Nanobody design against a Parabacteroides nucleotidyltransferase family protein

The target is a nucleotidyltransferase family protein from Parabacteroides.

Target sequence: MYIQQAIRKDVNRFTTICREHGIKTLYAFGSSVTDQFNPETSDIDLLVEMEDMEPMERGEKLLSLWDKLEAFFHRKVDLLTQKATTNPFLLQSINVTKLLLYDNQRKKVLI

The site spans two kinds of surface. A helix of the target presents hydrophobic L62, L63 and W66 alongside acidic D67 and E70. Nearby, a strand runs from V77 to L80, with K76 just before it and the acidic side chains of D43, D45 and D78 in the same region.

The binder is a nanobody (VHH), starting from this sequence: DVQLQASGGGSVQAGGSLRLSCVASQNILNFYRMGWYRQVPGSQRERVALIRKRLSVYAGSVEGRFTISRDNAKNSIYLQMNNLKPEDSAVYYCRAESKRDYWGQGTQVTVSS

Co-folded model of the target and the binder:
Amino acid sequence: MYIQQAIRKDVNRFTTICREHGIKTLYAFGSSVTDQFNPETSDIDLLVEMEDMEPMERGEKLLSLWDKLEAFFHRKVDLLTQKATTNPFLLQSINVTKLLLYDNQRKKVLI
Amino acid sequence: DVQLQASGGGSVQAGGSLRLSCVASQNILNFYRMGWYRQVPGSQRERVALIRKRLSVYAGSVEGRFTISRDNAKNSIYLQMNNLKPEDSAVYYCRAESKRDYWGQGTQVTVSS
């Protein structure tokens, strides 16, 4: 899969991005984890859960994280949070396809 | 070419509300991401709020008071600003991102104590 290969090229940088931004979990989903991903044109779909933190810090970290992930993947990223996924049909679709990329309890990339 | 027209600024007492509007000259679904920025003289523009699809992200200083929204039929985004404070006084700019970045003209917001 493209996303796993992209992360493997620079696992240390990806792990640093995740640690610096207080990520609890990060998942890829949708076309990002399927054979229908087009390396030339596809956006990367990610679902993030942030650690508990002060609202000002969380907002700034989400803004920074979005920029850093786009820079890492050299492409646009569709970044979703748990709040943004209140639609039960969207949540069900995500749960069918999601792939765990990072978990702060293991403090490493899971690929 | 893309034009963004921002409006809705003005003067208001502290605790008041304003609603900013930004109208795009093309279908806003063609943009990757849109948002509001603000600038006081002598400082860089700072991000206030960003929106993509259903994700909205806010600067911590405005979270809970400001709401970004989108109306696809009107090719517009909005910034509802509640419980305004003097430190919210700035020129507010809308931005649309695609292959290029597009900026609207600023609209002045002034909050008096």
């Amino acid at each position: 899969m493209y996303i796993q290969q992209a992360i493997r090229k620079d696992v240390n940088r990806f792990t640093t991005i995740c640690r610096e931004h207080g990520i609890k979990t990060l998942y890829a989903f949708g076309s990002s984890v399927t054979d229908q991903f087009n390396p030339e044109t596809s956006d990367i779909d990610l679902l993030v859960e942030m650690e508990d933190m002060e609202p000002m810090e969380r907002g700034e970290k989400l803004l920074s994280l979005w920029d850093k992930l786009e820079a890492f993947f050299h492409r646009k990223v569709d970044l979703l949070t748990q709040k943004a996924t209140t639609n039960p049909f969207l949540l069900q679709s995500i749960n069918v396809t999601k792939l765990l990329l990072y978990d702060n309890q293991r403090k490493k990339v899971l690929i | 070419d893309v034009q963004l027209q921002a409006s809705g600024g003005g003067s208001v007492q502290a605790g008041g509300s304003l609603r900013l509007s930004c109208v795009a000259s093309q279908n806003i679904l063609n943009f990757y991401r849109m948002g509001w920025y603000r600038q006081v003289p002598g400082s860089q523009r700072e991000r206030v709020a960003l929106i993509r699809k259903r994700l909205s992200v806010y600067a911590g200083s405005v979270e809970g008071r400001f709401t970004i929204s989108r109306d696809n039929a009107k090719n517009s985004i909005y910034l509802q600003m509640n419980n305004l404070k003097p430190e919210d006084s700035a020129v507010y700019y809308c931005r649309a991102e695609s292959k290029r970045d597009y900026w609207g003209q600023g609209t002045q917001v002034t909050v008096s104590s």

Residues are numbered sequentially along each chain, with no antibody numbering scheme. At the start, the nanobody meets the helix through R33 in CDR1, R47 in the framework, and L50 and V57 in CDR2, while its Y32, R52, K53 and L55 reach the strand. Every structure and every verdict on binding here comes from computation rather than experiment. Each variant is made from the baseline, meaning the best design so far, and is compared with it.

L55S, in CDR2, ranks better than the starting design. The leucine lies against target W66 and L79. Serine keeps both contacts and adds hydrogen bonds to target D78 and the backbone of L79, which suggests that a small polar group suits this stretch of strand. Elsewhere, binder K53 gains a salt bridge to target D43, while binder Y32 loses its hydrogen bonds and binder R52 loses its bridge to target D78. L55S is carried forward into the baseline.

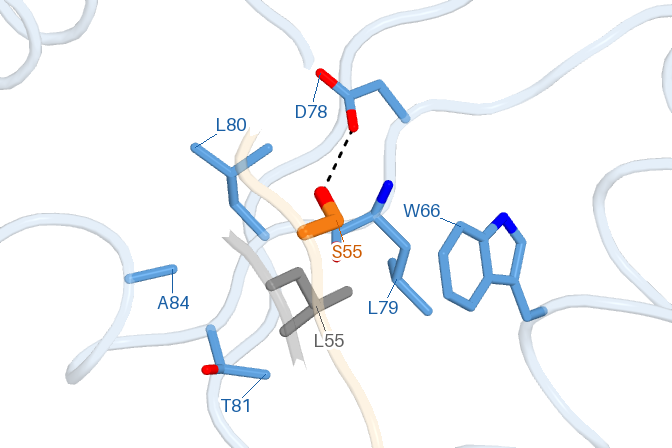
L55S, with the old side chain in gray, the new one in orange, and target residues including W66, D78 and L79 in blue. Each close-up shows one of several predicted models, with close polar atoms joined by dashes; a bond that most other predictions lack is treated as absent in the text.

R33L, in CDR1, underperforms badly in silico. The arginine rests on target W66 and forms salt bridges with D67 and E70. With leucine, the nanobody cannot be placed reliably on the target. Leucine offers a hydrophobic surface but neither the reach nor the charge to engage those acids, which is the likely problem.

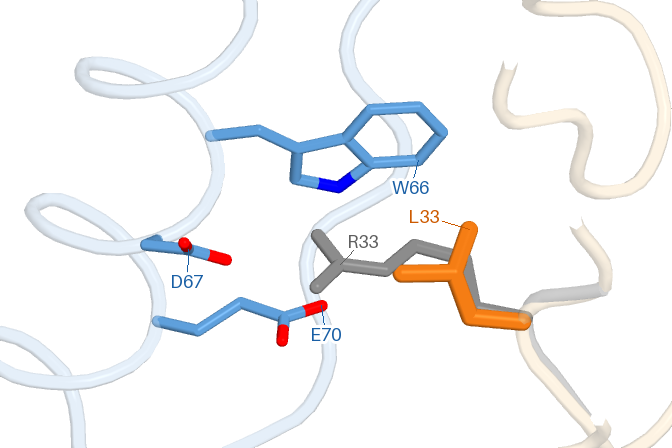
R33L, overlaid on the earlier design's pose, beside target W66, D67 and E70.

F31W with V57D ranks far worse. In the baseline, binder F31 only grazes target K76, whereas binder V57 sits against target L62, L63 and W66. The variant has no dependable modelled complex. Burying a carboxylate in that hydrophobic patch is a plausible cause, though the effects of the two edits cannot be separated.

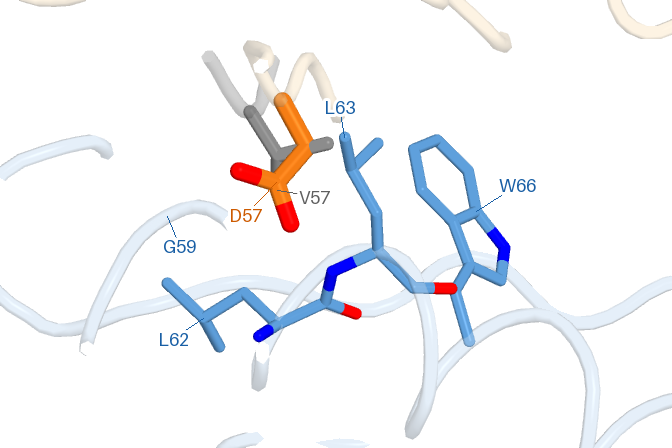
V57D among target G59, L62, L63 and W66.

A59M, in CDR2, is predicted to impair binding. Alanine and methionine both make only marginal contact with target L63, so the longer side chain adds no real packing. The contacts do not explain the decline.

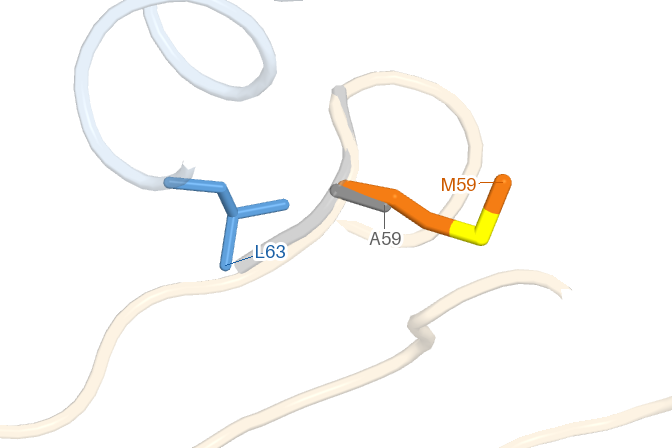
A59M next to target L63.

A59L ranks worse than the baseline. Leucine, like the alanine it replaces, just brushes target L63. The cause is again unclear, but neither of these larger hydrophobic residues helps at this edge of the interface.

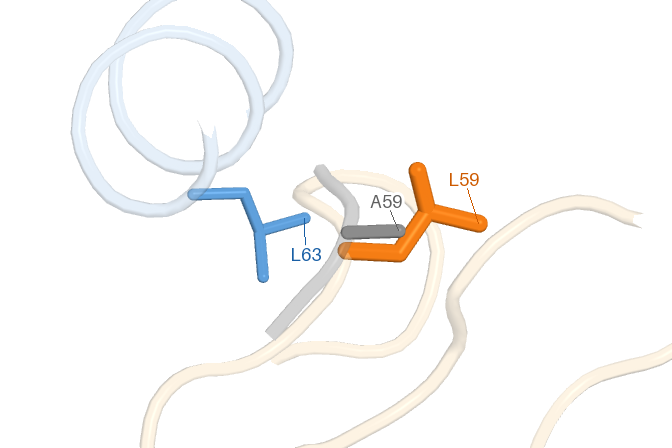
A59L next to target L63.

R33K together with R52K is predicted to impair binding severely. Binder R33 pairs with target D67 and E70. Binder R52, in CDR2, bridges to target D43 and lies against W66 and K76, close to the positive charge of the latter. With the lysines, no credible binding arrangement emerges. Both charges are preserved, so at least one position seems to need something more, perhaps the length or flat hydrogen-bonding head of arginine.

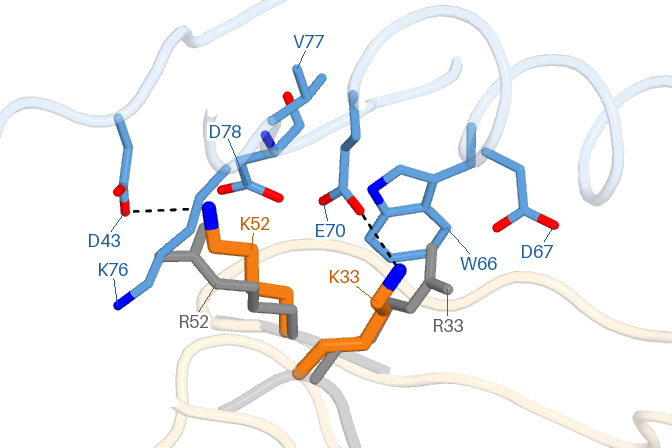
R33K and R52K with target residues including D43, W66, D67, E70 and K76.

R52M paired with R54V ranks far worse. Methionine cannot form the salt bridge that binder R52 makes with target D43, and valine is much shorter than binder R54, which touches target L90. The prediction leaves the nanobody's placement unresolved. Removing two positive charges from CDR2 near an acidic surface may be responsible, but neither edit can be blamed alone.

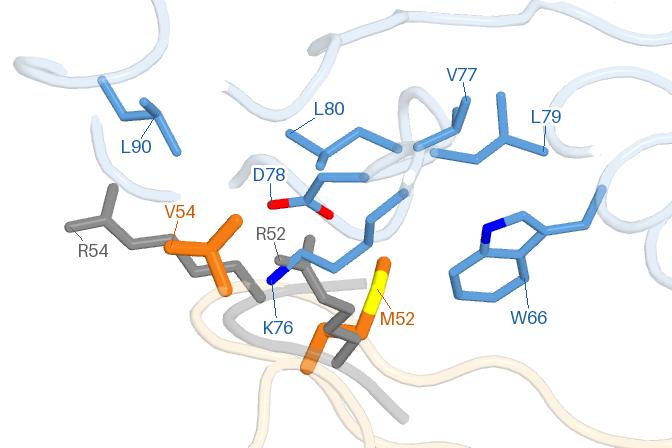
R52M and R54V with target residues including W66, K76, D78 and L90.

R52D underperforms the baseline in silico by a wide margin. Aspartate might in principle complement target K76, but it gives up the arginine's packing on target W66 and replaces attraction to D43 with probable repulsion. There is no trustworthy complex from which to read new contacts.

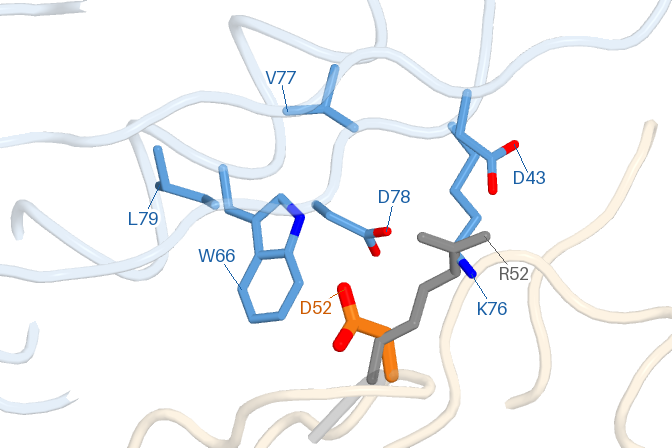
R52D near target D43, W66, K76 and D78.

F31W combined with S55N ranks worse. Binder F31 is peripheral, while binder S55 hydrogen bonds to target D78 and the backbone of L79. The variant's position on the target is uncertain. Asparagine is polar too, but its larger amide may not fit where the hydroxyl does. Since F31W is not tested alone, its share is unknown.

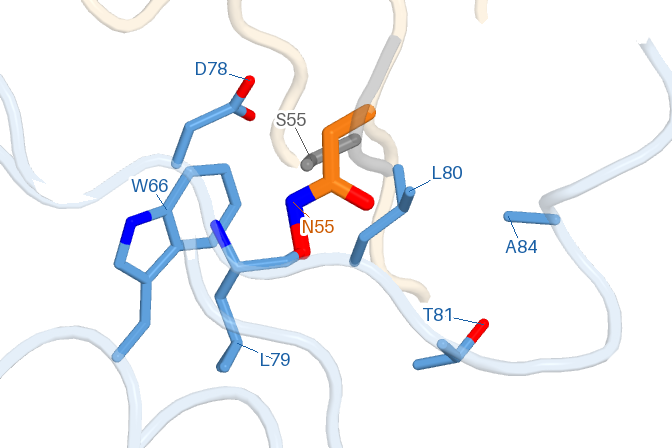
S55N near target W66, D78, L79 and L80.

With R33Q, predicted binding is greatly impaired. Glutamine can donate hydrogen bonds but cannot replace the arginine's salt bridges to target D67 and E70, and the model finds no convincing placement. Taken with R33L, this suggests that neither hydrophobicity nor neutral polarity is enough opposite the acidic part of the helix.

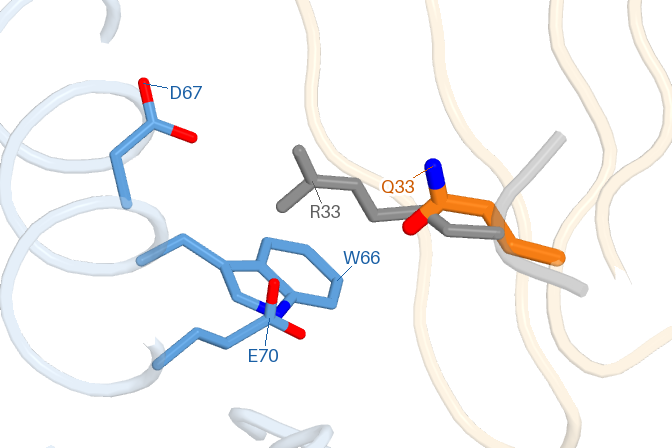
R33Q facing target W66, D67 and E70.

R52I with A59R ranks far below the baseline. Branched isoleucine removes the charge that binder R52 offers target D43, and arginine adds bulk where binder A59 hardly reaches target L63. No reliable complex is predicted. Other substitutions at both positions also do poorly, so either edit could contribute.

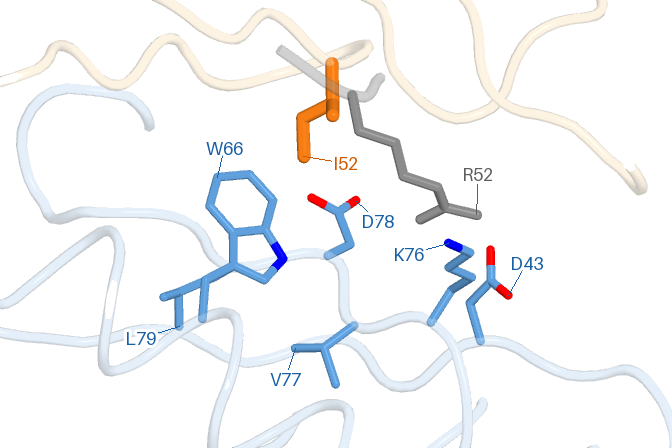
R52I near target D43, W66, K76 and D78.

R52E underperforms heavily in silico. The arginine's bridge to target D43 is no longer possible, and the nanobody's orientation is left in doubt. Glutamate reaches farther than aspartate yet shares its outcome, which points to negative charge as a poor match near target D43 and D78, despite the neighbouring K76.

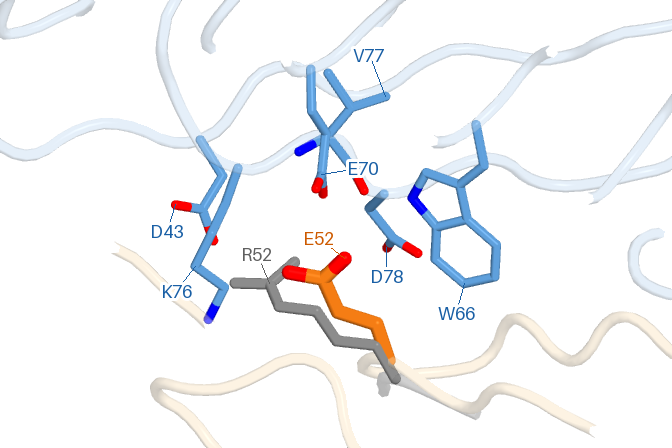
R52E with target residues including D43, E70, K76 and D78.

R52Y is predicted to improve binding greatly. Tyrosine exchanges the salt bridge with target D43 for a hydrogen bond and packs against target D43, W66, K76, V77 and D78. Its ring probably fills this space better, and being neutral it avoids placing a like charge beside K76. The adjoining part of CDR2 also engages the strand more closely: the backbone of binder R54 gains a hydrogen bond to target D78, and binder S55 gains one to the backbone of target L80, although binder K53 loses its packing on D78. Position 52 evidently does not require a positive charge. The baseline now carries R52Y and L55S.

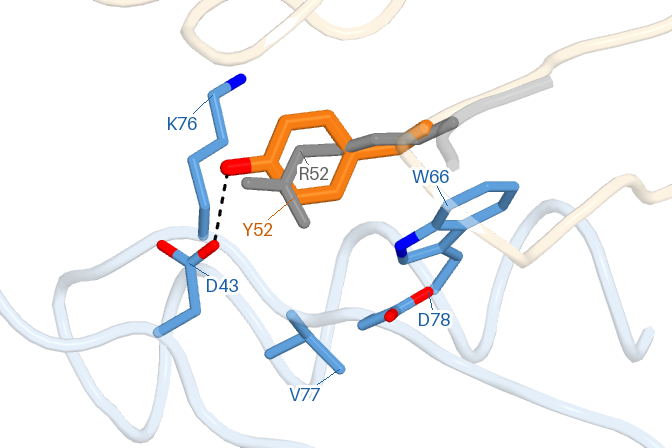
R52Y among target D43, W66, K76, V77 and D78.

S55R ranks far worse than this baseline. The serine is tucked against target W66 and L79, hydrogen bonding to D78 and the backbones of L79 and L80. Arginine yields no well-defined complex. Although its charge could complement D78, it is probably too large for such a close approach to the strand, in keeping with serine's advantage over leucine.

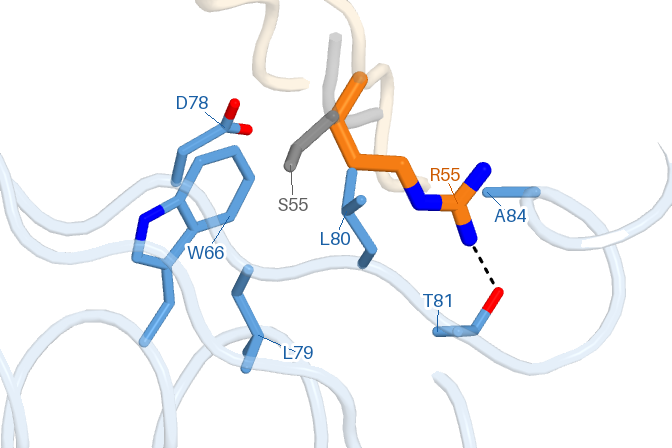
S55R beside target W66, D78, L79 and L80.

L50M with Y58L, both in CDR2, outperforms the baseline in silico. Methionine lies against target L63 and W66, as leucine does. Binder Y58 skims target G59 and L63, and its replacement skims only G59. A salt bridge between binder E63 and target R58 is lost. Flexible methionine may fit the hydrophobic patch more comfortably, but the contacts do not account for the gain or show which edit supplies it. Both edits join the baseline.

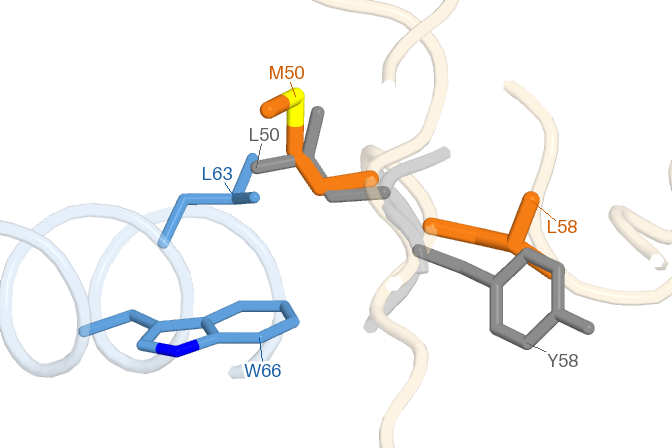
L50M and Y58L with target L63 and W66.

Y52R, which restores the original residue, ranks far worse. Arginine recovers the salt bridge to target D43 and still touches W66 and K76, but it loses the tyrosine's packing on target V77 and D78 and again brings positive charge close to K76. The hydrogen bonds from the binder R54 backbone to target D78 and from binder S55 to the target L80 backbone disappear too. These are the bonds that arrive with R52Y, supporting the idea that tyrosine helps seat the loop on the strand. The baseline keeps Y52.

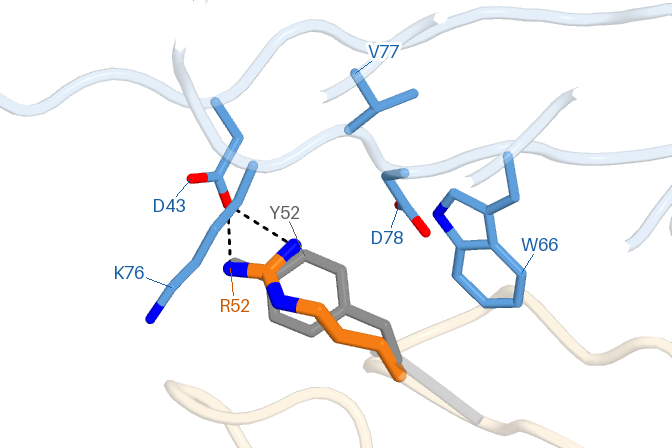
Y52R among target D43, W66, K76, V77 and D78.

R54L is predicted to impair binding. In the current baseline, this CDR2 arginine packs against target F29, D78 and L80 and forms salt bridges with D45 and D78. Leucine retains the backbone hydrogen bond to D78 and the contact with L80, but loses the salt bridges and the remaining packing. Both the length and the charge of arginine appear useful here, and the edit is dropped.

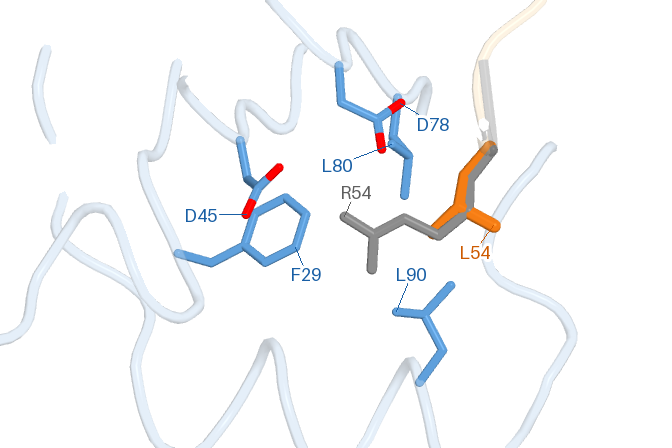
R54L near target F29, D45, D78 and L80.

The best design overall carries L50M, R52Y, L55S and Y58L. It ranks far better than the starting nanobody, and its interface is predicted with confidence.

Final sequence: DVQLQASGGGSVQAGGSLRLSCVASQNILNFYRMGWYRQVPGSQRERVAMIYKRSSVLAGSVEGRFTISRDNAKNSIYLQMNNLKPEDSAVYYCRAESKRDYWGQGTQVTVSS

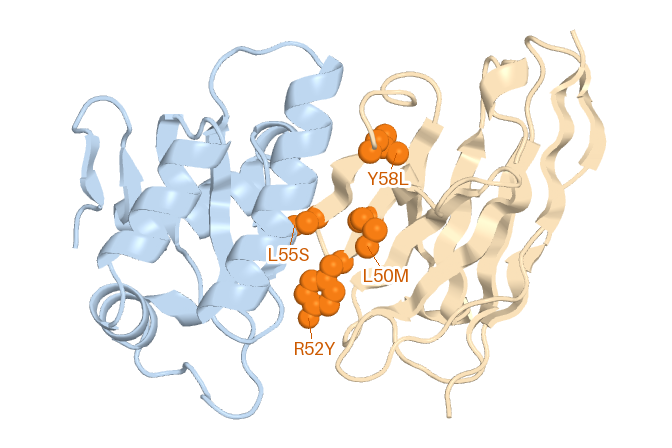
The whole final complex, with the target in pale blue, the binder in pale orange, and side chains that differ from the start as orange spheres.

The predictions favor a binder whose CDR2 lies closely along the target's strand while covering the hydrophobic face of the helix. At the strand, they favor tyrosine at binder position 52, packing on target W66 and K76 through D78 and hydrogen bonding to D43. They also favor arginine at 54 for target D45 and D78, and a small hydroxyl at 55 for D78 and the backbones of L79 and L80. At the helix, binder M50 and V57 provide hydrophobic cover for the target's L62, L63 and W66 patch, while binder R33 and R47 combine packing with salt bridges to target D67.

The predictions disfavor replacing the binder's R33 or R54 with the neutral residues tried, placing an acid at 52, enlarging 55, or adding hydrophobic bulk at 59. An acid at 57 is probably also best avoided, though that evidence comes from a paired edit. Positive charge is favored where it meets the target's acids, while beside target K76 a neutral aromatic side chain with a hydrogen bond donor is preferred.